# A nanobody against an anti-sigma factor antagonist

A threonine on one of the target's helices anchored the modelled site, accepting hydrogen bonds from the nanobody through its backbone while also packing against it. The target was an anti-sigma factor antagonist from Virgisporangium, possibly a single domain of it. Every structure and binding verdict here came from computation, with no experiment behind it.

Target sequence: MTDDEAFWELVVDRQPEHTVLRVTGDLDLETAPRLLAGVEPHLVASDESLIIDLSALSFIDSSGLSALIRINQRVAATGRRLTIIAPAPQVAKAFEITGLDQILPFHPAA

Starting nanobody: EVQLVESGGGLVQAGGSLRLSCVASGISIGDSVHAWYRQPPGNERDWVATIIDDFIAYADSVKGRFTVSRDNAKNTLYLQMNSLEPEDTATYYCWDFKYDIWGQGTLVTVSS

Modelled complex:
Amino acid sequence: MTDDEAFWELVVDRQPEHTVLRVTGDLDLETAPRLLAGVEPHLVASDESLIIDLSALSFIDSSGLSALIRINQRVAATGRRLTIIAPAPQVAKAFEITGLDQILPFHPAA
Amino acid sequence: EVQLVESGGGLVQAGGSLRLSCVASGISIGDSVHAWYRQPPGNERDWVATIIDDFIAYADSVKGRFTVSRDNAKNTLYLQMNSLEPEDTATYYCWDFKYDIWGQGTLVTVSS
């Protein structure tokens, strides 16, 4: 097994009042479309709150940031709530330096 | 070689307006994440605004007074600053996320 095999996982956990989408691995040009596709059914077919859990995120680039913004805009357009669970501090710096930590609906630290 | 060059700073009276430019070379303004920051004299750099694709976010302190725009043909990012206040006095910087580079800055002084 080589180091160029990226682990990527999107786990959907549906609850009565919300759905959690948990992202593991890198969120970048290759994987951002997978997140967008995974969210789409929950935007069109449902009124429950959405939670995007980034706590297991390893890396994010501009494509990943763009995808999260698009999701936030789409959820807001439906009148529903989005909550984002912050990644580890190392990855969270990308949101801080772009100012997106002040704009995206991050859940306060648990 | 990736470079960002800010211009358009100067002295302006409170209530006035300025437009700053950030000209990029070696990268495309339309394809990346860019931000405006400012550093008031004797203070840390503060986030002002970020542009990602067509999405633009502003710090609360400038929202409604400052507008970001870009001209892809000129590879230039703009910051239109209206209703300037003395607290807006700072050196303004353009920043690129991908390469983590800053321009040299352009000084804006707002007098009472």

Numbering ran sequentially along each chain, without an antibody scheme. That threonine was T98, in a largely hydrophobic patch with the target's L65, I69, A94, I97, L100 and I103, bordered by its polar D61, S62 and S66. A script chose the mutations, and each variant was compared with the template, the best design so far.

## I52L, D53L and F97G

In the nanobody's CDR2, I52 packed against the target's S66, I69 and L100, and D53 hydrogen-bonded to S66. In CDR3, F97 lay across the target's D61, S62, L65, A94, I97 and T98. With all three mutated, predicted affinity was far lower, and no reliable pose emerged. Losing both a ring and a hydrogen-bonding group probably contributed.

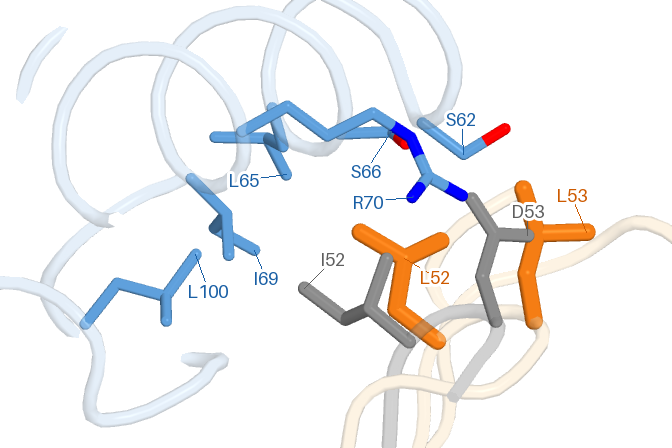
I52L and D53L near the target's S66, I69 and L100, with old side chains gray, new ones orange and target residues blue. Dashes in these pictures mark polar contacts in a single prediction; only those that persist from model to model count as bonds in the text.

## I52L

Here the isoleucine touching the target's S66, I69 and L100 was mutated alone. Predicted affinity again fell steeply, and the model could not place the binder. Leucine is the same size but branches one carbon farther out, so shape apparently mattered.

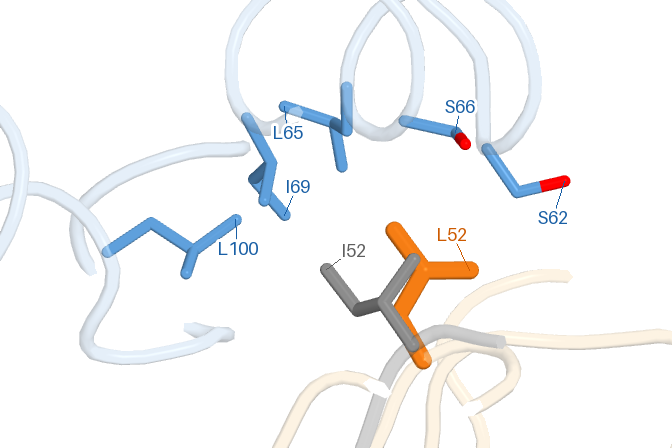
I52L beside the target's L65, S66 and I69.

## F55G, Y58L and F97R

In CDR2, F55 covered the target's I69 and I103, and Y58 grazed I103. Mutating both along with F97 gave much lower predicted affinity and no trustworthy complex. Three aromatic rings had gone, and arginine's charge may have suited the hydrophobic patch poorly.

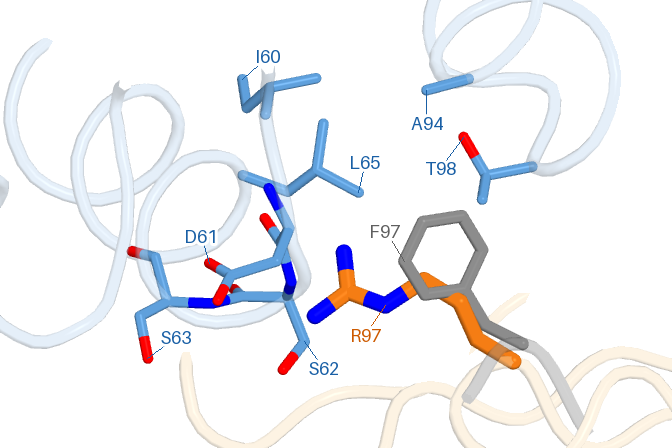
F97R laid onto the template's pose, near the target's D61, L65 and T98.

## F97M

Methionine alone replaced the ring that reached from the target's D61 to its T98. Predicted affinity was about the same, and the template stayed. M97 touched just D61 and L65, but the binder's Y37 and W102 gained packing against the target's I97, perhaps in compensation.

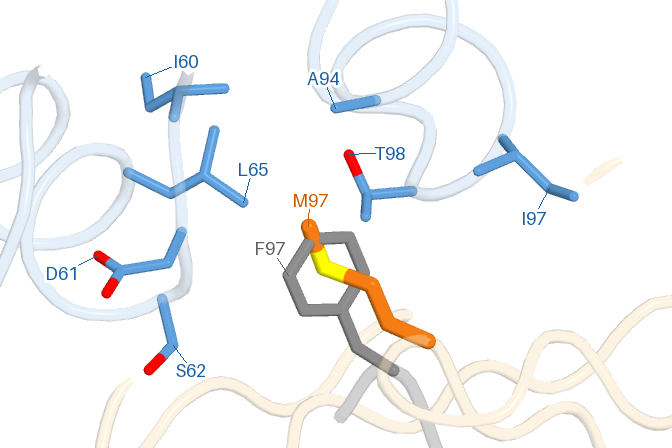
F97M among the target's D61, L65 and I97.

## I52V, F55L and F97P

This variant shrank I52 and F55, which shared the target's I69, and replaced F97, which covered L65. Predicted affinity dropped sharply. The pose shifted: V52 met I69 and I103, L55 kept only I103, and the P97 backbone hydrogen-bonded to S62. The binder's D53 reached the target's Q73, but its T50 stopped packing on T98, suggesting a poorer fit around that anchor.

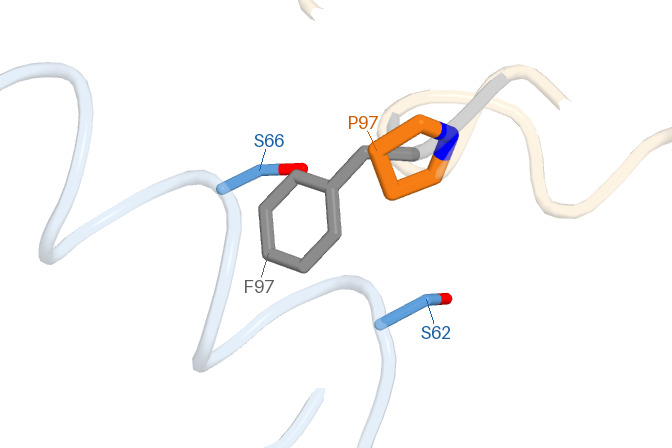
F97P near the target's S62 and S66, with the old binder laid onto the new pose.

## T50V, I52D and F97L

T50, in CDR2, packed against the target's T98 and hydrogen-bonded to its backbone. It was mutated together with both I52 and F97. The result was far lower predicted affinity and an uncertain pose. Valine lacks threonine's hydroxyl, and aspartate would put charge beside the target's I69; either could have hurt.

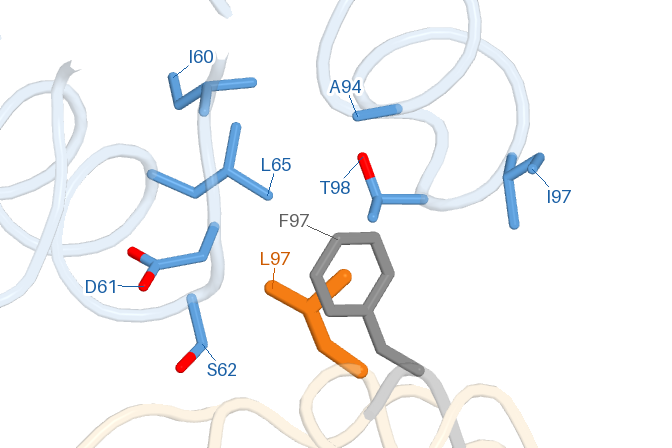
F97L near the target's L65, A94 and T98.

## T50Q, D53I and F97R

These mutations altered the binder's hydrogen-bond partners for T98 and S66, plus the ring over L65. Predicted affinity was much lower, with no dependable binding mode. Glutamine may have been too long for threonine's place, and isoleucine's side chain cannot hydrogen-bond.

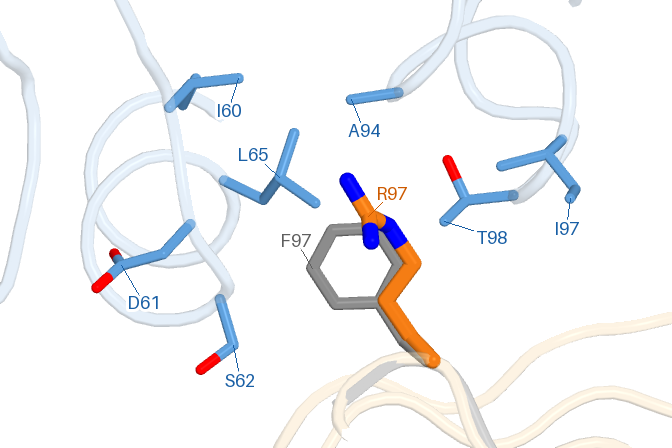
F97R laid onto the template's pose, beside the target's L65, I97 and T98.

## I52M

Methionine took the place of the isoleucine against the target's S66, I69 and L100. Predicted affinity came out far lower, and the pose was unresolved. As with leucine, being hydrophobic was apparently not enough.

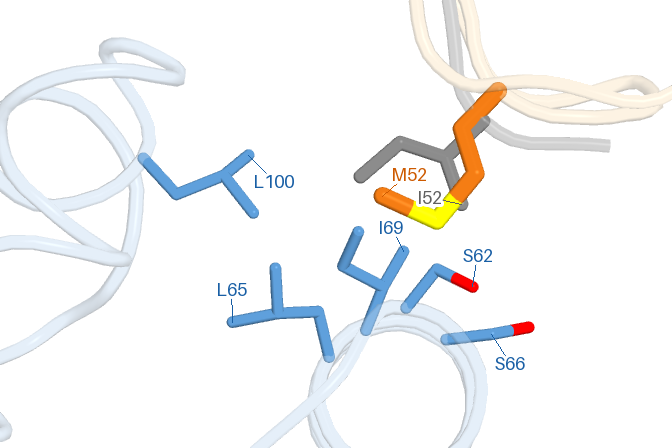
I52M beside the target's S66, I69 and L100.

## T50N, W95F and F97V

The binder's T50, W95 and F97 all touched the target's T98, and the two rings also met its I97. Mutating them together brought a large fall in predicted affinity, with no convincing placement. Smaller CDR3 side chains probably left that helix poorly covered.

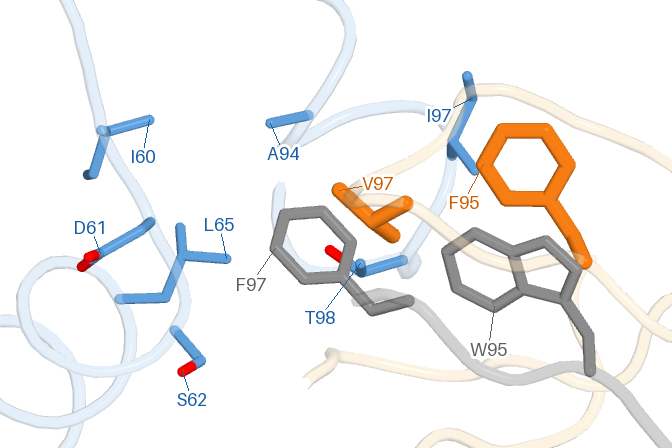
F97V and W95F near the target's I97 and T98.

## F97L

Leucine alone stood in for the ring spanning the target's L65, A94 and T98. Predicted affinity was far lower, and no clear pose formed. Since methionine had been tolerated, aromaticity seemed dispensable; leucine may have lacked the reach or flexibility.

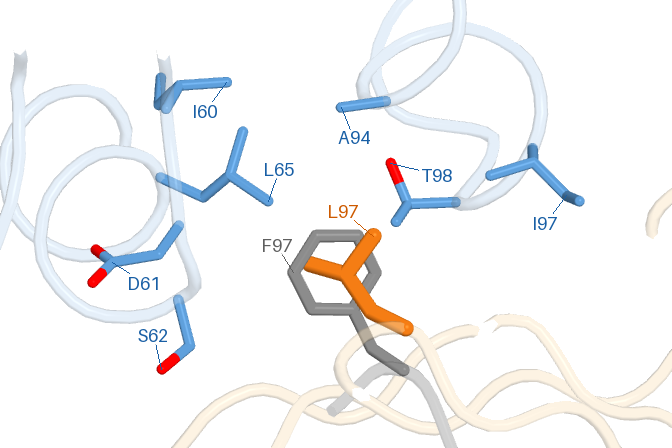
F97L among the target's D61, L65 and T98.

## G30E, I52L and D100N

The binder's G30, in CDR1, and D100, in CDR3, had no steady target contacts, while I52 touched S66, I69 and L100. This combination had lower predicted affinity, though less drastically than I52L alone. L52 packed on the target's L65, S66 and I69 but missed its L100. The binder's N100 brushed the target's I97, its V33 gained T98, and E30 stayed clear. One or both added mutations may have softened the loss.

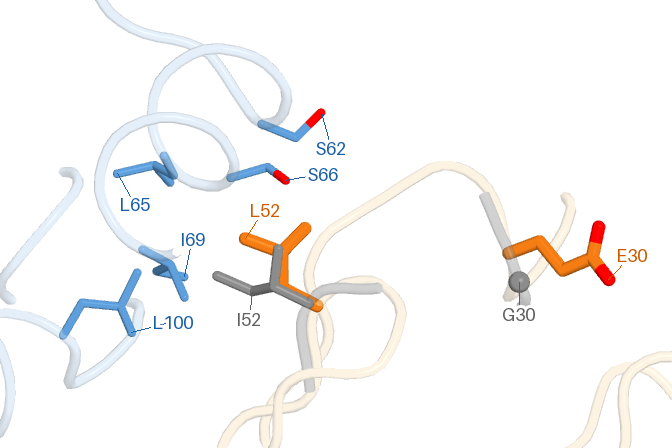
I52L and G30E, with the target's L65, S66 and I69.

## I52A, Y58G and F97K

The binder's I52 and Y58, which touched the target's I69 and I103 respectively, were cut back, and F97 became lysine. Predicted affinity fell a long way, leaving no credible pose. Lost packing and a charge near the target's L65 were plausible causes.

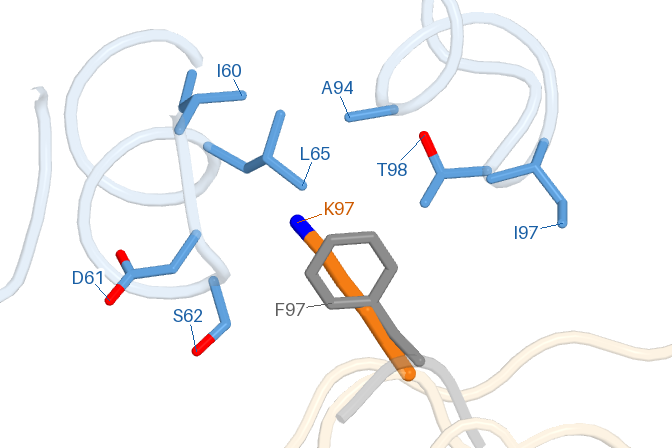
F97K laid onto the template's pose, near the target's D61 and L65.

## I29L

I29, in CDR1, made no lasting contact with the target. Mutating it left predicted affinity essentially unchanged, and the template was kept. L29 also stayed clear, which probably explained why the swap so costly at position 52 was harmless here.

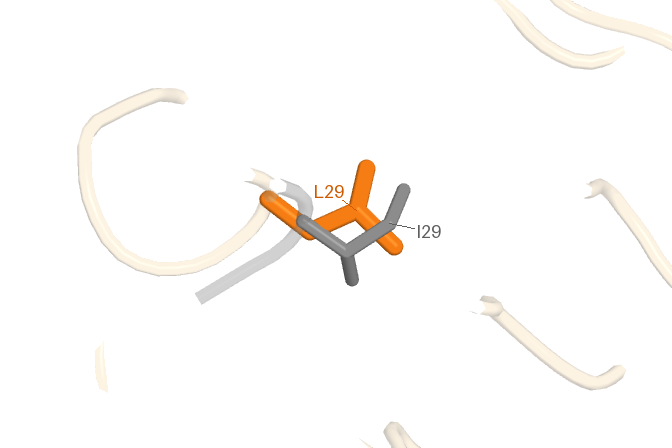
I29L, with no target residue close enough to be drawn.

## V33L, D53N and F97L

V33, in CDR1, rested on the target's S62. It was enlarged, while the S66 partner D53 lost its charge and F97 became leucine. Predicted affinity was much lower, without a well-defined pose. F97L had done as much alone, so the other mutations could not be judged.

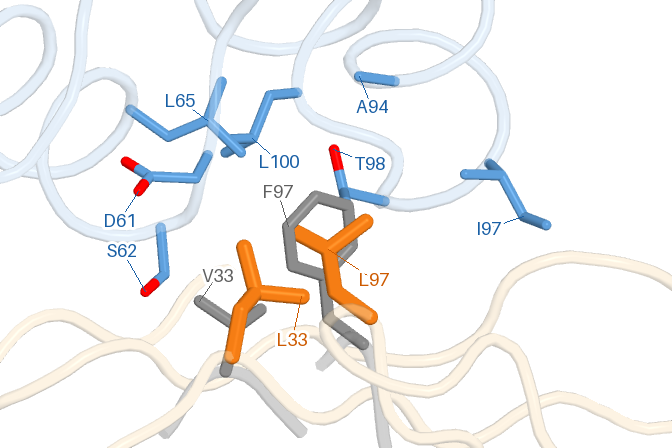
F97L and V33L near the target's S62, L65 and T98.

## I52D, A57L and Y58W

In CDR2, A57 packed against the target's I103, which Y58 only skimmed. Both grew, and I52, beside I69, became aspartate. A steep decline in predicted affinity followed, with no reliable arrangement. Buried charge or crowding could have been responsible.

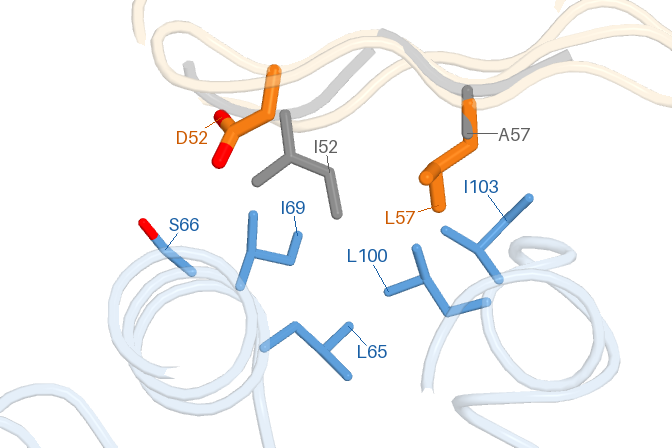
I52D and A57L laid onto the template's pose, near the target's I69 and I103.

## F55K, A57F and F97Y

The binder's F55 and A57, both on the target's I103, were mutated, and the F97 ring over L65 gained a hydroxyl. Predicted affinity was far lower, and the binder found no definite position. Polar groups on hydrophobic surface, or bulk at position 57, might have been the reason.

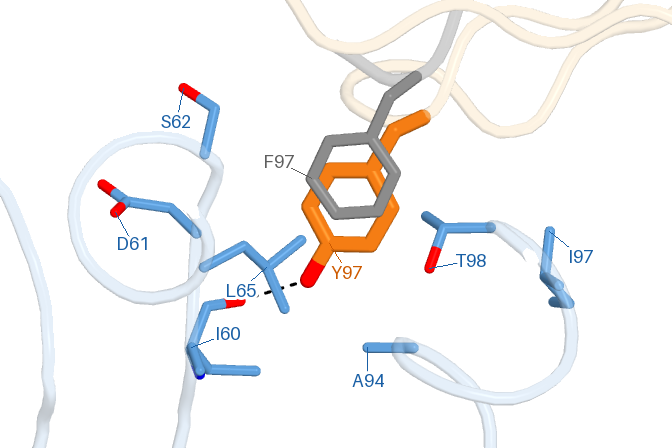
F97Y among the target's L65, A94 and T98.

## V33A

Alanine replaced the CDR1 valine resting on the target's S62. Predicted affinity was higher, and this variant became the template. A33 scarcely reached S62, but the binder's Y37 gained packing on the target's I97, and its I52 on L65. The smaller side chain probably let its neighbours settle closer.

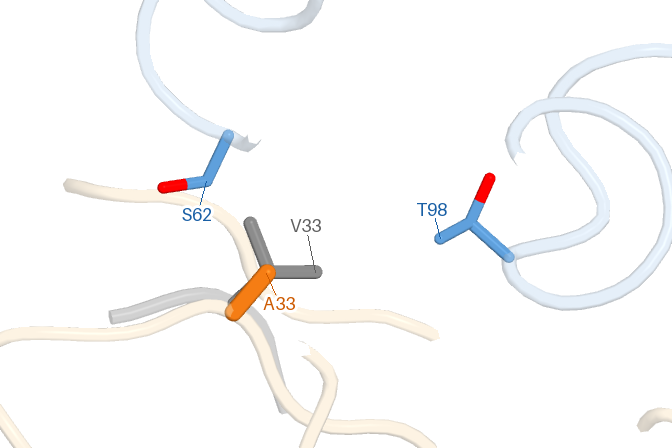
V33A near the target's S62 and T98.

## I52L on the V33A template

I52 now touched the target's L65, S66, I69 and L100. With leucine there, predicted affinity was once more far lower, so isoleucine stayed. L52 packed on S62, L65 and S66 but lost I69 and L100, apparently trading hydrophobic partners for a polar one.

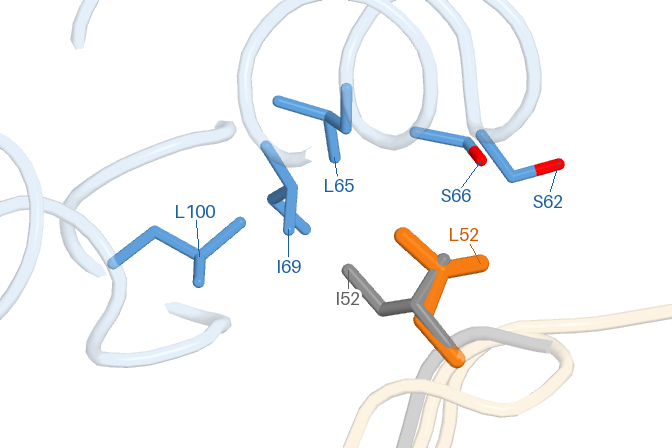
I52L beside the target's S62, L65 and I69.

## G30E, I56T and F97M

Neither G30 nor I56, in CDR2, held a steady target contact, whereas F97 lay on D61, S62, L65, A94 and T98. Mutating all three gave higher predicted affinity, and they were carried forward. M97 kept D61, S62 and L65, while E30 and T56 stayed off the target. The backbone of the binder's D31 gained a hydrogen bond to S62, perhaps because CDR1 had adjusted. No single mutation could be credited.

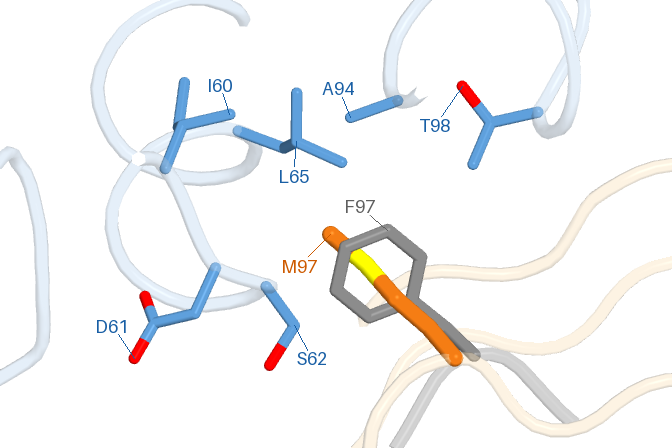
F97M among the target's D61, S62 and L65.

## What this target wanted

The best design carried G30E, V33A, I56T and F97M, with a confidently modelled interface and far higher predicted affinity than the start.

Final nanobody: EVQLVESGGGLVQAGGSLRLSCVASGISIEDSAHAWYRQPPGNERDWVATIIDDFTAYADSVKGRFTVSRDNAKNTLYLQMNSLEPEDTATYYCWDMKYDIWGQGTLVTVSS

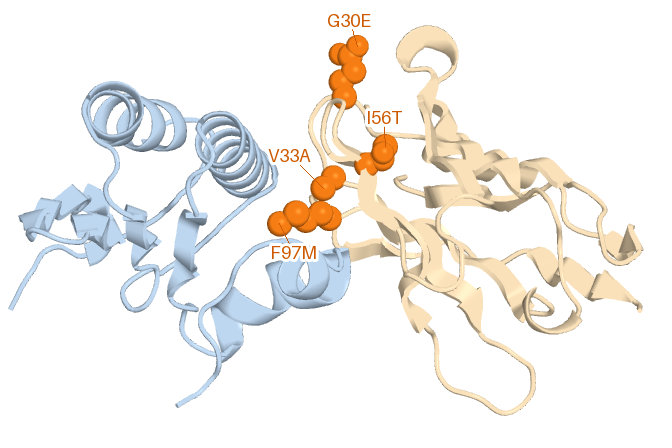
The final complex, target pale blue and binder pale orange, with side chains that differ from the start as orange spheres.

The predictions favored isoleucine at binder position 52, against the target's L65, S66 and I69; even leucine and methionine were costly. At binder position 97 they favored methionine or phenylalanine over leucine, and at position 33, alanine over valine.

The target's I97 and T98 were held by backbone hydrogen bonds from the binder's T50 and framework Y37 and W47, with W95 packing alongside. The binder's D53 supplied a polar partner for S66, F55 a ring over I69 and L100, and A57 a small contact with I103. None of these binder residues was mutated alone, so their individual importance remained uncertain.

Every variant that put charge at binder positions 52, 55 or 97 had far lower predicted affinity, though always alongside other mutations. Overall, the predictions favored keeping the hydrophobic patch covered by closely fitting, uncharged side chains and preserving the hydrogen bonds around it.